Interviewer: What is the target?

Designer: It is an antibiotic biosynthesis monooxygenase from Chloroflexota. The site spans helices, strands and loops, and the binder is a nanobody.

Interviewer: The target sequence is: MKVAISHTKVKPDKRAEIDAAGKRVLEALERERPQGILYAVCPLPDGENFVTLLVTDDGVDNPLLALPEYRAFAENFKTWIAEPPTAEQLTAASSYRSF

The starting nanobody is: QVQLQESGGGLVQPGGSLRLSCAASGYTFGVSTMNWVRQAPGEGREWVSGIIWDLGLTYYADSVKGRFTIARDNVKNTLYLLMDSLKSDDTAVYYCARQRGARSPSMENMYWGQGTQVTVSS

Predicted structure:
């Protein structure tokens, strides 16, 4: 199980655009229902920072780039960020899921 | 244990194009962020562009938006910076750099390559 976590600061005037694009990605995920992943985009209370979590089961390739809605999100990402993001890939020692 | 080697720099006229390459060994690009950072003569290092590899997300400094494109080749384990519409202000040593995890962006939190010189001059 691989865990990718990223931290992104965005331009405040882009927040509505980011939220709308994120909703379209969620709708695409609910449509396609790719197996073996968990994807969460978490705005922090300050309204300017996001933490993004992508969990993939062993042997599962990240399916997000196969979604046209995610490609559109990715194309616009560079216009939304205020500074370079950070990211890290981790391996879970233990995990539990009920959803 | 991470080794990064840049190439592709050179002398080019204003308006010209270059492609920089960064080869990595001892490290698979499927982990964390990779960045291009530049240092002009007598200046500090300036962030240029980057990619969040696992998420496939790219980003750019405002000074290079629309002119530079970051790209990757997972088969060759290589990061690229495609530079179009070059200006004299783009003259610098360009470094390939890897962020050390999800900590705040900082020049102290990077693994660095050797650098490749780009000179934009008529």
């Amino acid at each position: 199980m691989k865990v990718a976590i990223s931290h992104t600061k965005v331009k405040p005037d882009k927040r509505a655009e980011i939220d709308a694009a994120g909703k379209r990605v969620l709708e695409a995920l609910e449509r396609e229902r790719p197996q073996g992943i968990l994807y969460a985009v978490c705005p922090l209370p300050d309204g300017e920072n996001f933490v993004t979590l992508l969990v993939t089961d062993d042997g599962v390739d990240n399916p997000l780039l196969a979604l046209p809605e995610y490609r559109a999100f990715a194309e616009n990402f560079k216009t939304w960020i205020a500074e370079p993001p950070t990211a890290e890939q981790l391996t879970a020692a233990s995990s539990y899921r009920s959803f | 244990q991470v080794q990064l080697q840049e190439s592709g720099g050179g002398l080019v006229q204003p308006g010209g194009s270059l492609r920089l390459s960064c080869a990595a060994s001892g490290y698979t690009f499927g982990v964390s962020t990779m960045n291009w950072v530049r240092q002009a003569p007598g200046e500090g290092r300036e962030w240029v562009s980057g990619i969040i590899w696992d998420l496939g997300l790219t980003y750019y400094a405002d000074s290079v938006k629309g002119r530079f494109t970051i790209a990757r080749d997972n088969v060759k384990n290589t990061l690229y910076l495609l530079m179009d519409s070059l200006k004299s202000d783009d003259t610098a040593v360009y470094y390939c750099a890897r962020q050390r995890g999800a900590r705040s962006p900082s020049m102290e939190n990077m693994y660095w390559g050797q650098g490749t010189q780009v000179t934009v001059s008529s």

Where do they meet?

Designer: Residues are numbered sequentially along each chain. The binder's CDR2 lies against a helical patch around target Y70, F73, A74 and F77, and reaches the target's loop residues I81, P84 and P85. CDR1 and CDR3 meet the target strand from T86 to Q89. All structures and effects here come from computer predictions of the interface, not from measurement.

Interviewer: What does L57→E do in the binder's CDR2?

Designer: It is expected to reduce affinity. Binder L57 rests against target F73, A74 and F77, and with glutamate there is no reliable placement of the binder. A charge probably suits this nonpolar patch poorly, so leucine stays.

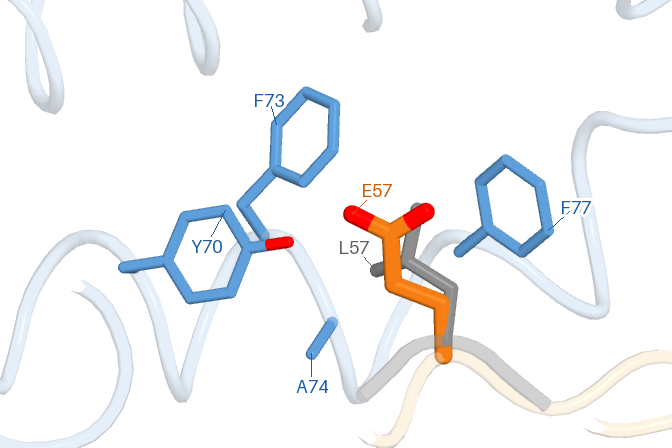
L57→E laid onto the earlier pose, with the old side chain gray, the new one orange, and target Y70, F73, A74 and F77 blue. In every panel, a dashed line is a polar contact in that particular model; the text goes by what most predictions agree on, which may be fewer bonds.

Interviewer: And T33→R in CDR1?

Designer: Predicted affinity falls. The small threonine sits against target T86 and A87, whereas the arginine design has no dependable pose. A long, charged side chain may not fit beside that strand.

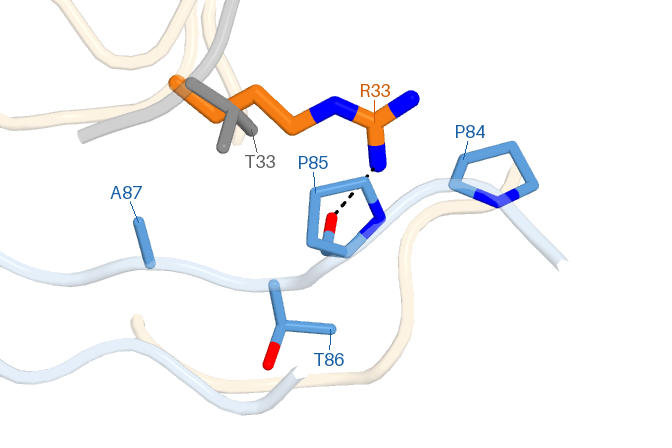
T33→R with target P84, P85, T86 and A87.

Interviewer: What about G30→H/Y59→W/S104→G, across the three CDRs?

Designer: The design underperforms the starting nanobody in silico. Originally, binder Y59 nestles among target F77, I81, P84 and P85, while binder G30 and S104 graze target Q89 and T86, respectively. The new arrangement is uncertain. Tryptophan could be too bulky, but no single substitution can be blamed.

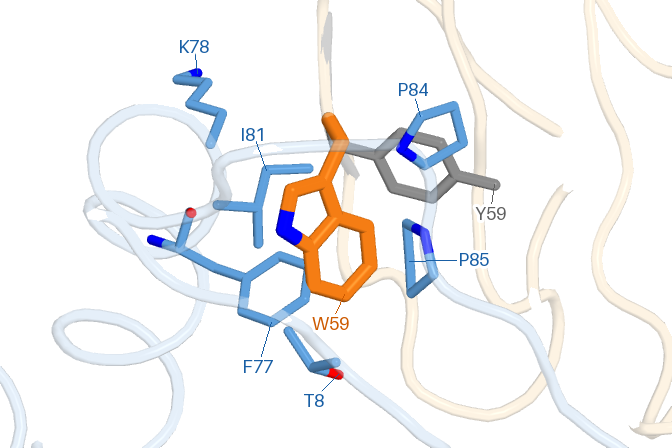
Y59→W laid onto the earlier pose, near target F77, I81, P84 and P85.

Interviewer: How does P105→F in CDR3 fare?

Designer: Predicted affinity rises, making this the best design so far. Proline touches target P84 and T86, while phenylalanine keeps only P84. An aromatic ring can lie favorably against a proline ring, which may outweigh the lost contact.

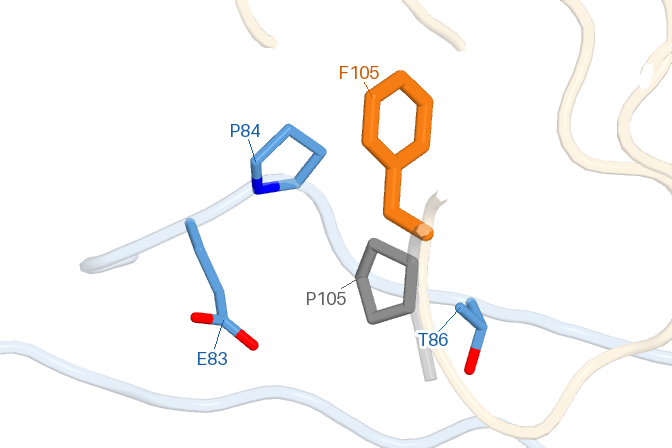
P105→F with target E83, P84 and T86.

Interviewer: With F105 carried forward, what does I52→N do in CDR2?

Designer: Predicted affinity falls sharply. Isoleucine lies against target P85 and A87, and with asparagine the binder cannot be placed with confidence. Both target side chains are nonpolar, so an amide probably gives up hydrophobic contact without finding a hydrogen-bonding partner in return. Isoleucine stays.

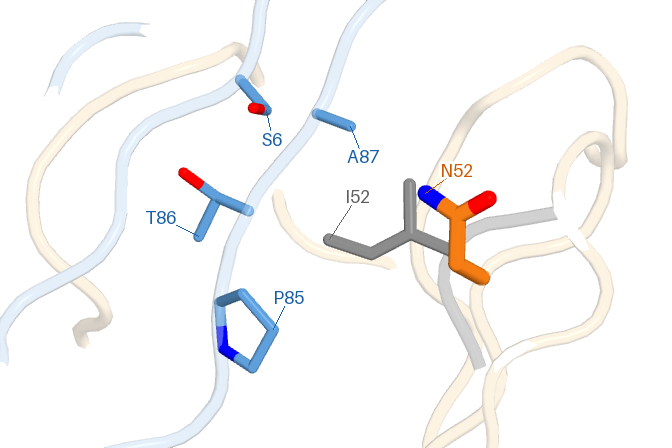
I52→N with target S6, P85, T86 and A87.

Interviewer: What is the effect of F29→D in CDR1?

Designer: It is expected to enhance affinity, and it is kept. Phenylalanine has no stable contact with the target, and aspartate only brushes target Q89. Elsewhere, binder G30 gains a backbone-to-backbone hydrogen bond with target Q89, binder D54 hydrogen-bonds to Q89 too, and binder I52 reaches target S6. The benefit may be indirect, through how the loops settle.

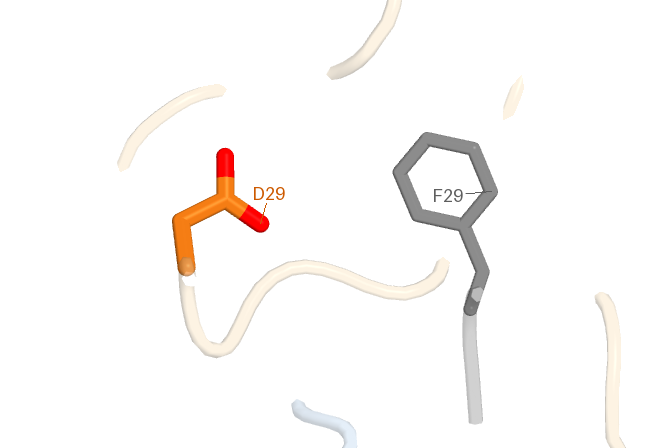
F29→D, with the old binder laid onto the new pose and no target residue near enough to draw.

Interviewer: On the design with D29 and F105, what about Y59→F in CDR2?

Designer: The predicted effect is negative. Either ring contacts target F77, I81, P84 and P85, so local contacts do not explain it. In this setting, removing the hydroxyl may shift the binder, since its S32 stops resting against target Q89 and its I52 leaves target S6.

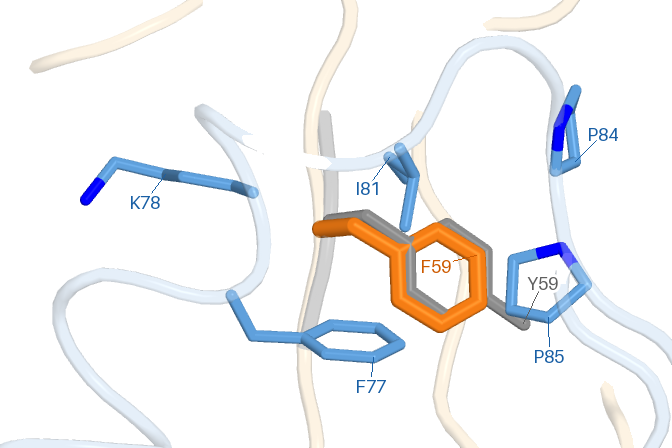
Y59→F with target F77, K78, I81, P84 and P85.

Interviewer: And R103→L in CDR3?

Designer: Predicted affinity drops. The backbone hydrogen bond to target T86 survives, but binder S32 no longer leans on target Q89, nor binder L57 on target Y70. The cost may arise away from the substitution.

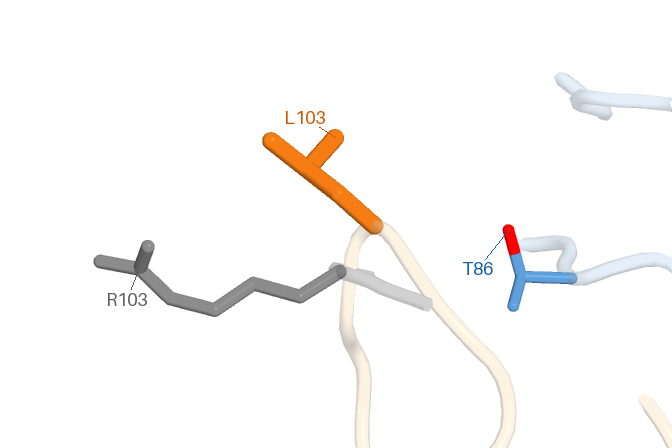
R103→L with target T86.

Interviewer: What happens with G30→R/S32→T/Y59→V, in CDR1 and CDR2?

Designer: It underperforms the best design so far in silico. Two backbone-to-backbone hydrogen bonds disappear, one from binder G30 to target Q89 and one from binder S32 to target A87. The arginine only skims Q89, though the threonine still rests against it. Valine at 59 keeps target F77, I81 and P85 but misses P84. Binder L57 also loses target Y70, and binder K65 comes near the similarly charged target K11. Looser strand pairing and the missing ring could both contribute, but their effects cannot be separated.

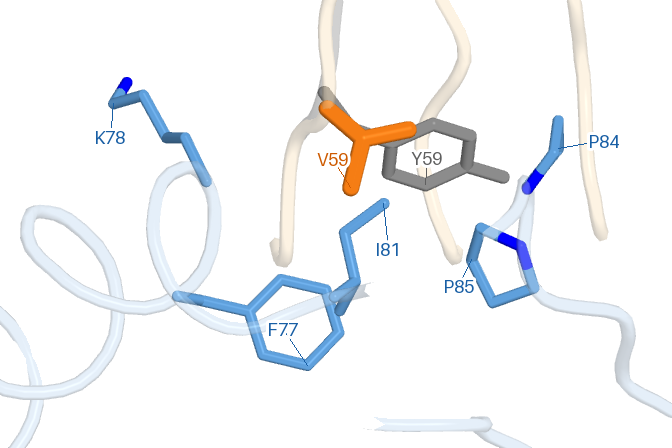
Y59→V with target F77, K78, I81, P84 and P85.

Interviewer: How does R103→Q compare?

Designer: Predicted affinity is essentially unchanged, so arginine stays. Glutamine makes only glancing contact with target T86, without the backbone hydrogen bond. Since leucine keeps that bond and fares worse, the bond does not explain these outcomes. The positive charge seems dispensable, and the position may simply suit a polar side chain.

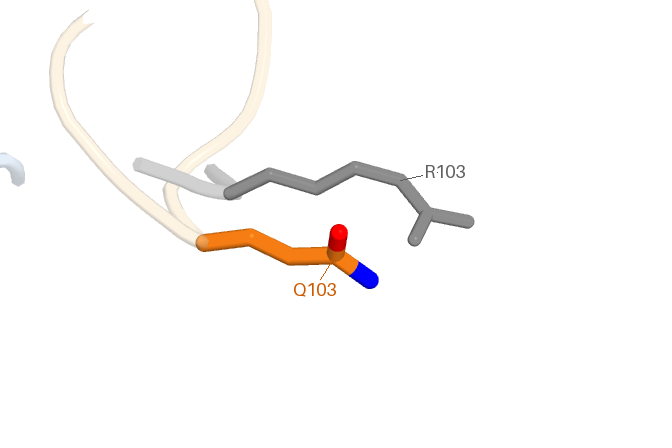
R103→Q, with no target residue near enough to draw.

Interviewer: What does L57→I do?

Designer: This substitution is expected to reduce affinity. In the best design so far, leucine reaches target Y70, F73, A74 and F77, while isoleucine retains only A74 and F77. Binder K65 picks up target K78, and binder I52 loses target S6. The two side chains are the same size, but isoleucine branches closer to the backbone, which probably keeps it from reaching across the whole aromatic patch.

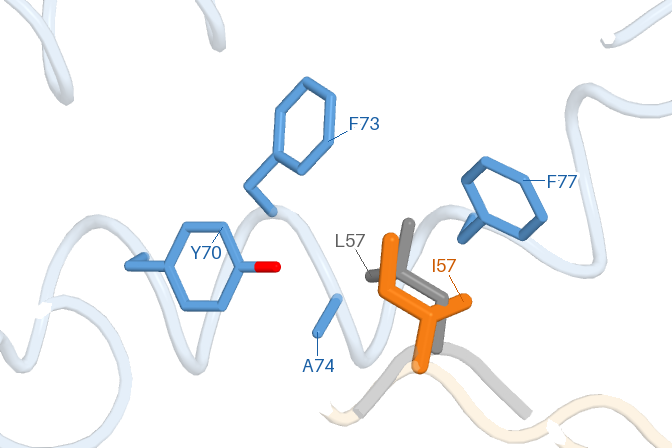
L57→I with target Y70, F73, A74 and F77.

Interviewer: And Y27→F/D29→Y/S32→D, all in CDR1?

Designer: The predicted effect is strongly negative. Position 27 makes no lasting contact with either residue. Position 29 loses its light touch on target Q89, and position 32 loses both its backbone pairing with target A87 and its contact with Q89. Binder G30 also gives up its hydrogen bond to Q89, and binder T33 leaves target T86 and A87, although binder V31 now meets A87. Much of CDR1 seems to pull away from the strand, but which substitution drives this is unclear.

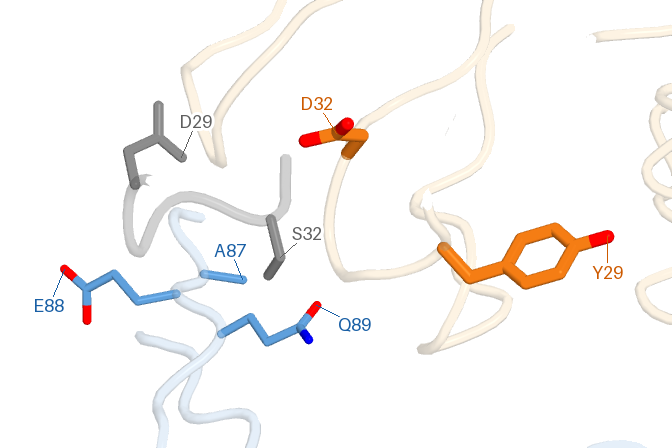
S32→D and D29→Y with target A87, E88 and Q89.

Interviewer: What about L57→V?

Designer: Predicted affinity falls steeply. Where leucine spans target Y70, F73, A74 and F77, valine leaves the binder without a trustworthy pose. It branches early, like isoleucine, and is shorter still. Together with glutamate, these results suggest that the position needs reach and shape as well as nonpolar character.

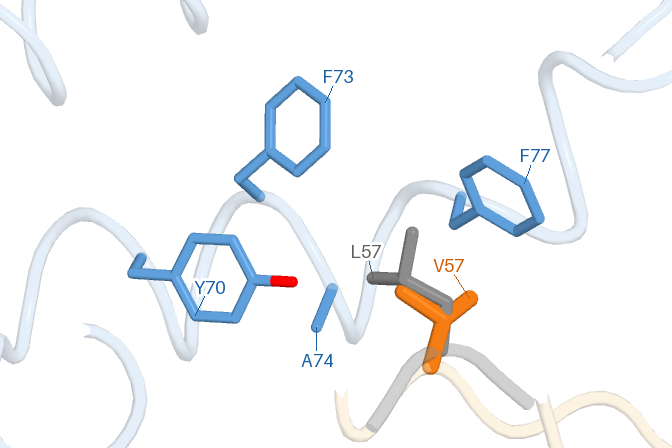
L57→V with target Y70, F73, A74 and F77.

Interviewer: How does D29→Q/S32→T/L57→I fare?

Designer: It underperforms by a wide margin in silico. Glutamine at 29 brushes target L90 and T91 as well as Q89. Threonine at 32 keeps serine's backbone pairing with target A87 and its contact with Q89, and adds E88, while binder Q99 reaches target T86. In CDR2, however, isoleucine again misses target Y70 and F73, and binder I52, L55 and Y60 lose target S6, T52 and K78, respectively. Extra contact along the strand apparently cannot offset those losses. L57→I alone costs less, so the other substitutions probably add to the penalty.

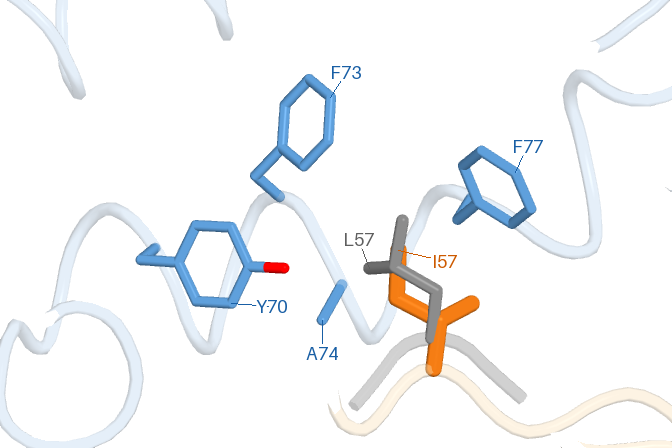
L57→I, from the combined design, with target Y70, F73, A74 and F77.

Interviewer: What is the effect of T33→V/W53→T/Y59→F, in CDR1 and CDR2?

Designer: Predicted affinity rises, and this becomes the best design so far. Valine sits against target T86 and A87 as threonine does, phenylalanine keeps tyrosine's partners, and neither residue at 53 has a persistent target contact. Binder D29 and V31 gain backbone hydrogen bonds to target Q89, and V31 meets target A4. Meanwhile, binder G30 loses its hydrogen bond to Q89, binder S32 stops leaning on Q89, and binder I52 leaves target S6. Because Y59→F alone is unfavorable, the gain presumably depends on one or both of the other substitutions, perhaps through a resettling of CDR1.

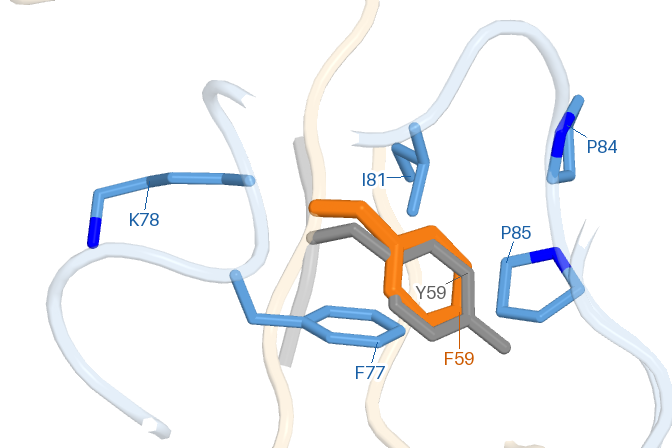
Y59→F, from the combined design, with target F77, K78, I81, P84 and P85.

Interviewer: With those three carried forward, what does T58→R do in CDR2?

Designer: The predicted effect is about neutral, so threonine stays. It lightly touches target F77 and K78, whereas arginine forms a salt bridge with target E75. Ion pairs at the edge of an interface often gain little over contact with water, which may be the case here.

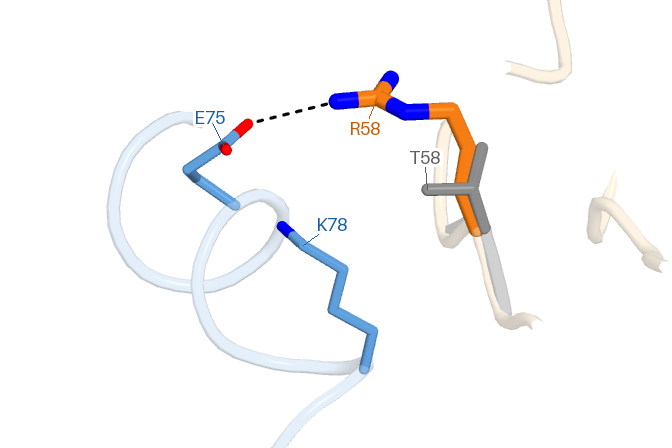
T58→R with target E75 and K78.

Interviewer: Which design is best overall?

Designer: The one carrying F29→D/T33→V/W53→T/Y59→F/P105→F. It far outperforms the starting nanobody in silico, although confidence in its predicted interface is only moderate. Its sequence is: QVQLQESGGGLVQPGGSLRLSCAASGYTDGVSVMNWVRQAPGEGREWVSGIITDLGLTFYADSVKGRFTIARDNVKNTLYLLMDSLKSDDTAVYYCARQRGARSFSMENMYWGQGTQVTVSS

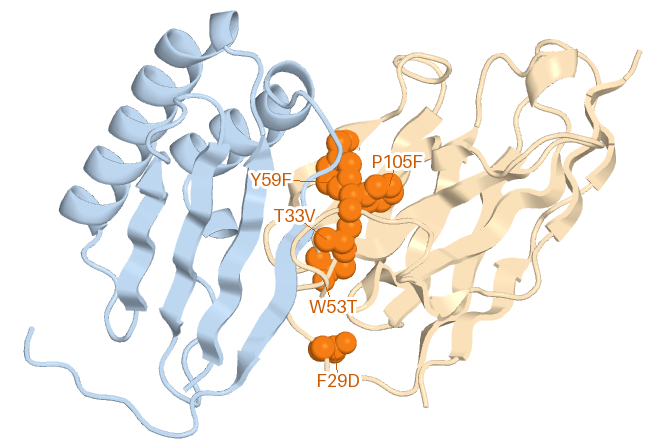
The whole final complex, with the target pale blue, the binder pale orange, and side chains that differ from the start as orange spheres.

Interviewer: What does this target want from a binder?

Designer: The predictions favor a well-fitted nonpolar core in CDR2. That means leucine at binder position 57 against target F73, A74 and F77, isoleucine at 52 against target P85 and A87, and tyrosine or phenylalanine at 59, depending on the accompanying substitutions, among target F77, I81, P84 and P85. In CDR3, they favor phenylalanine at 105, which joins the binder's framework W47 on target P84, and a polar residue at 103.

Along the target strand, they favor a compact threonine or valine at binder position 33, aspartate at 29, and a CDR1 placed to make backbone hydrogen bonds around target Q89. They argue against a charged or early-branching side chain at 57, a polar amide at 52, arginine at 33, and combinations that draw CDR1 off the strand. An added salt bridge from position 58 brings no clear predicted gain.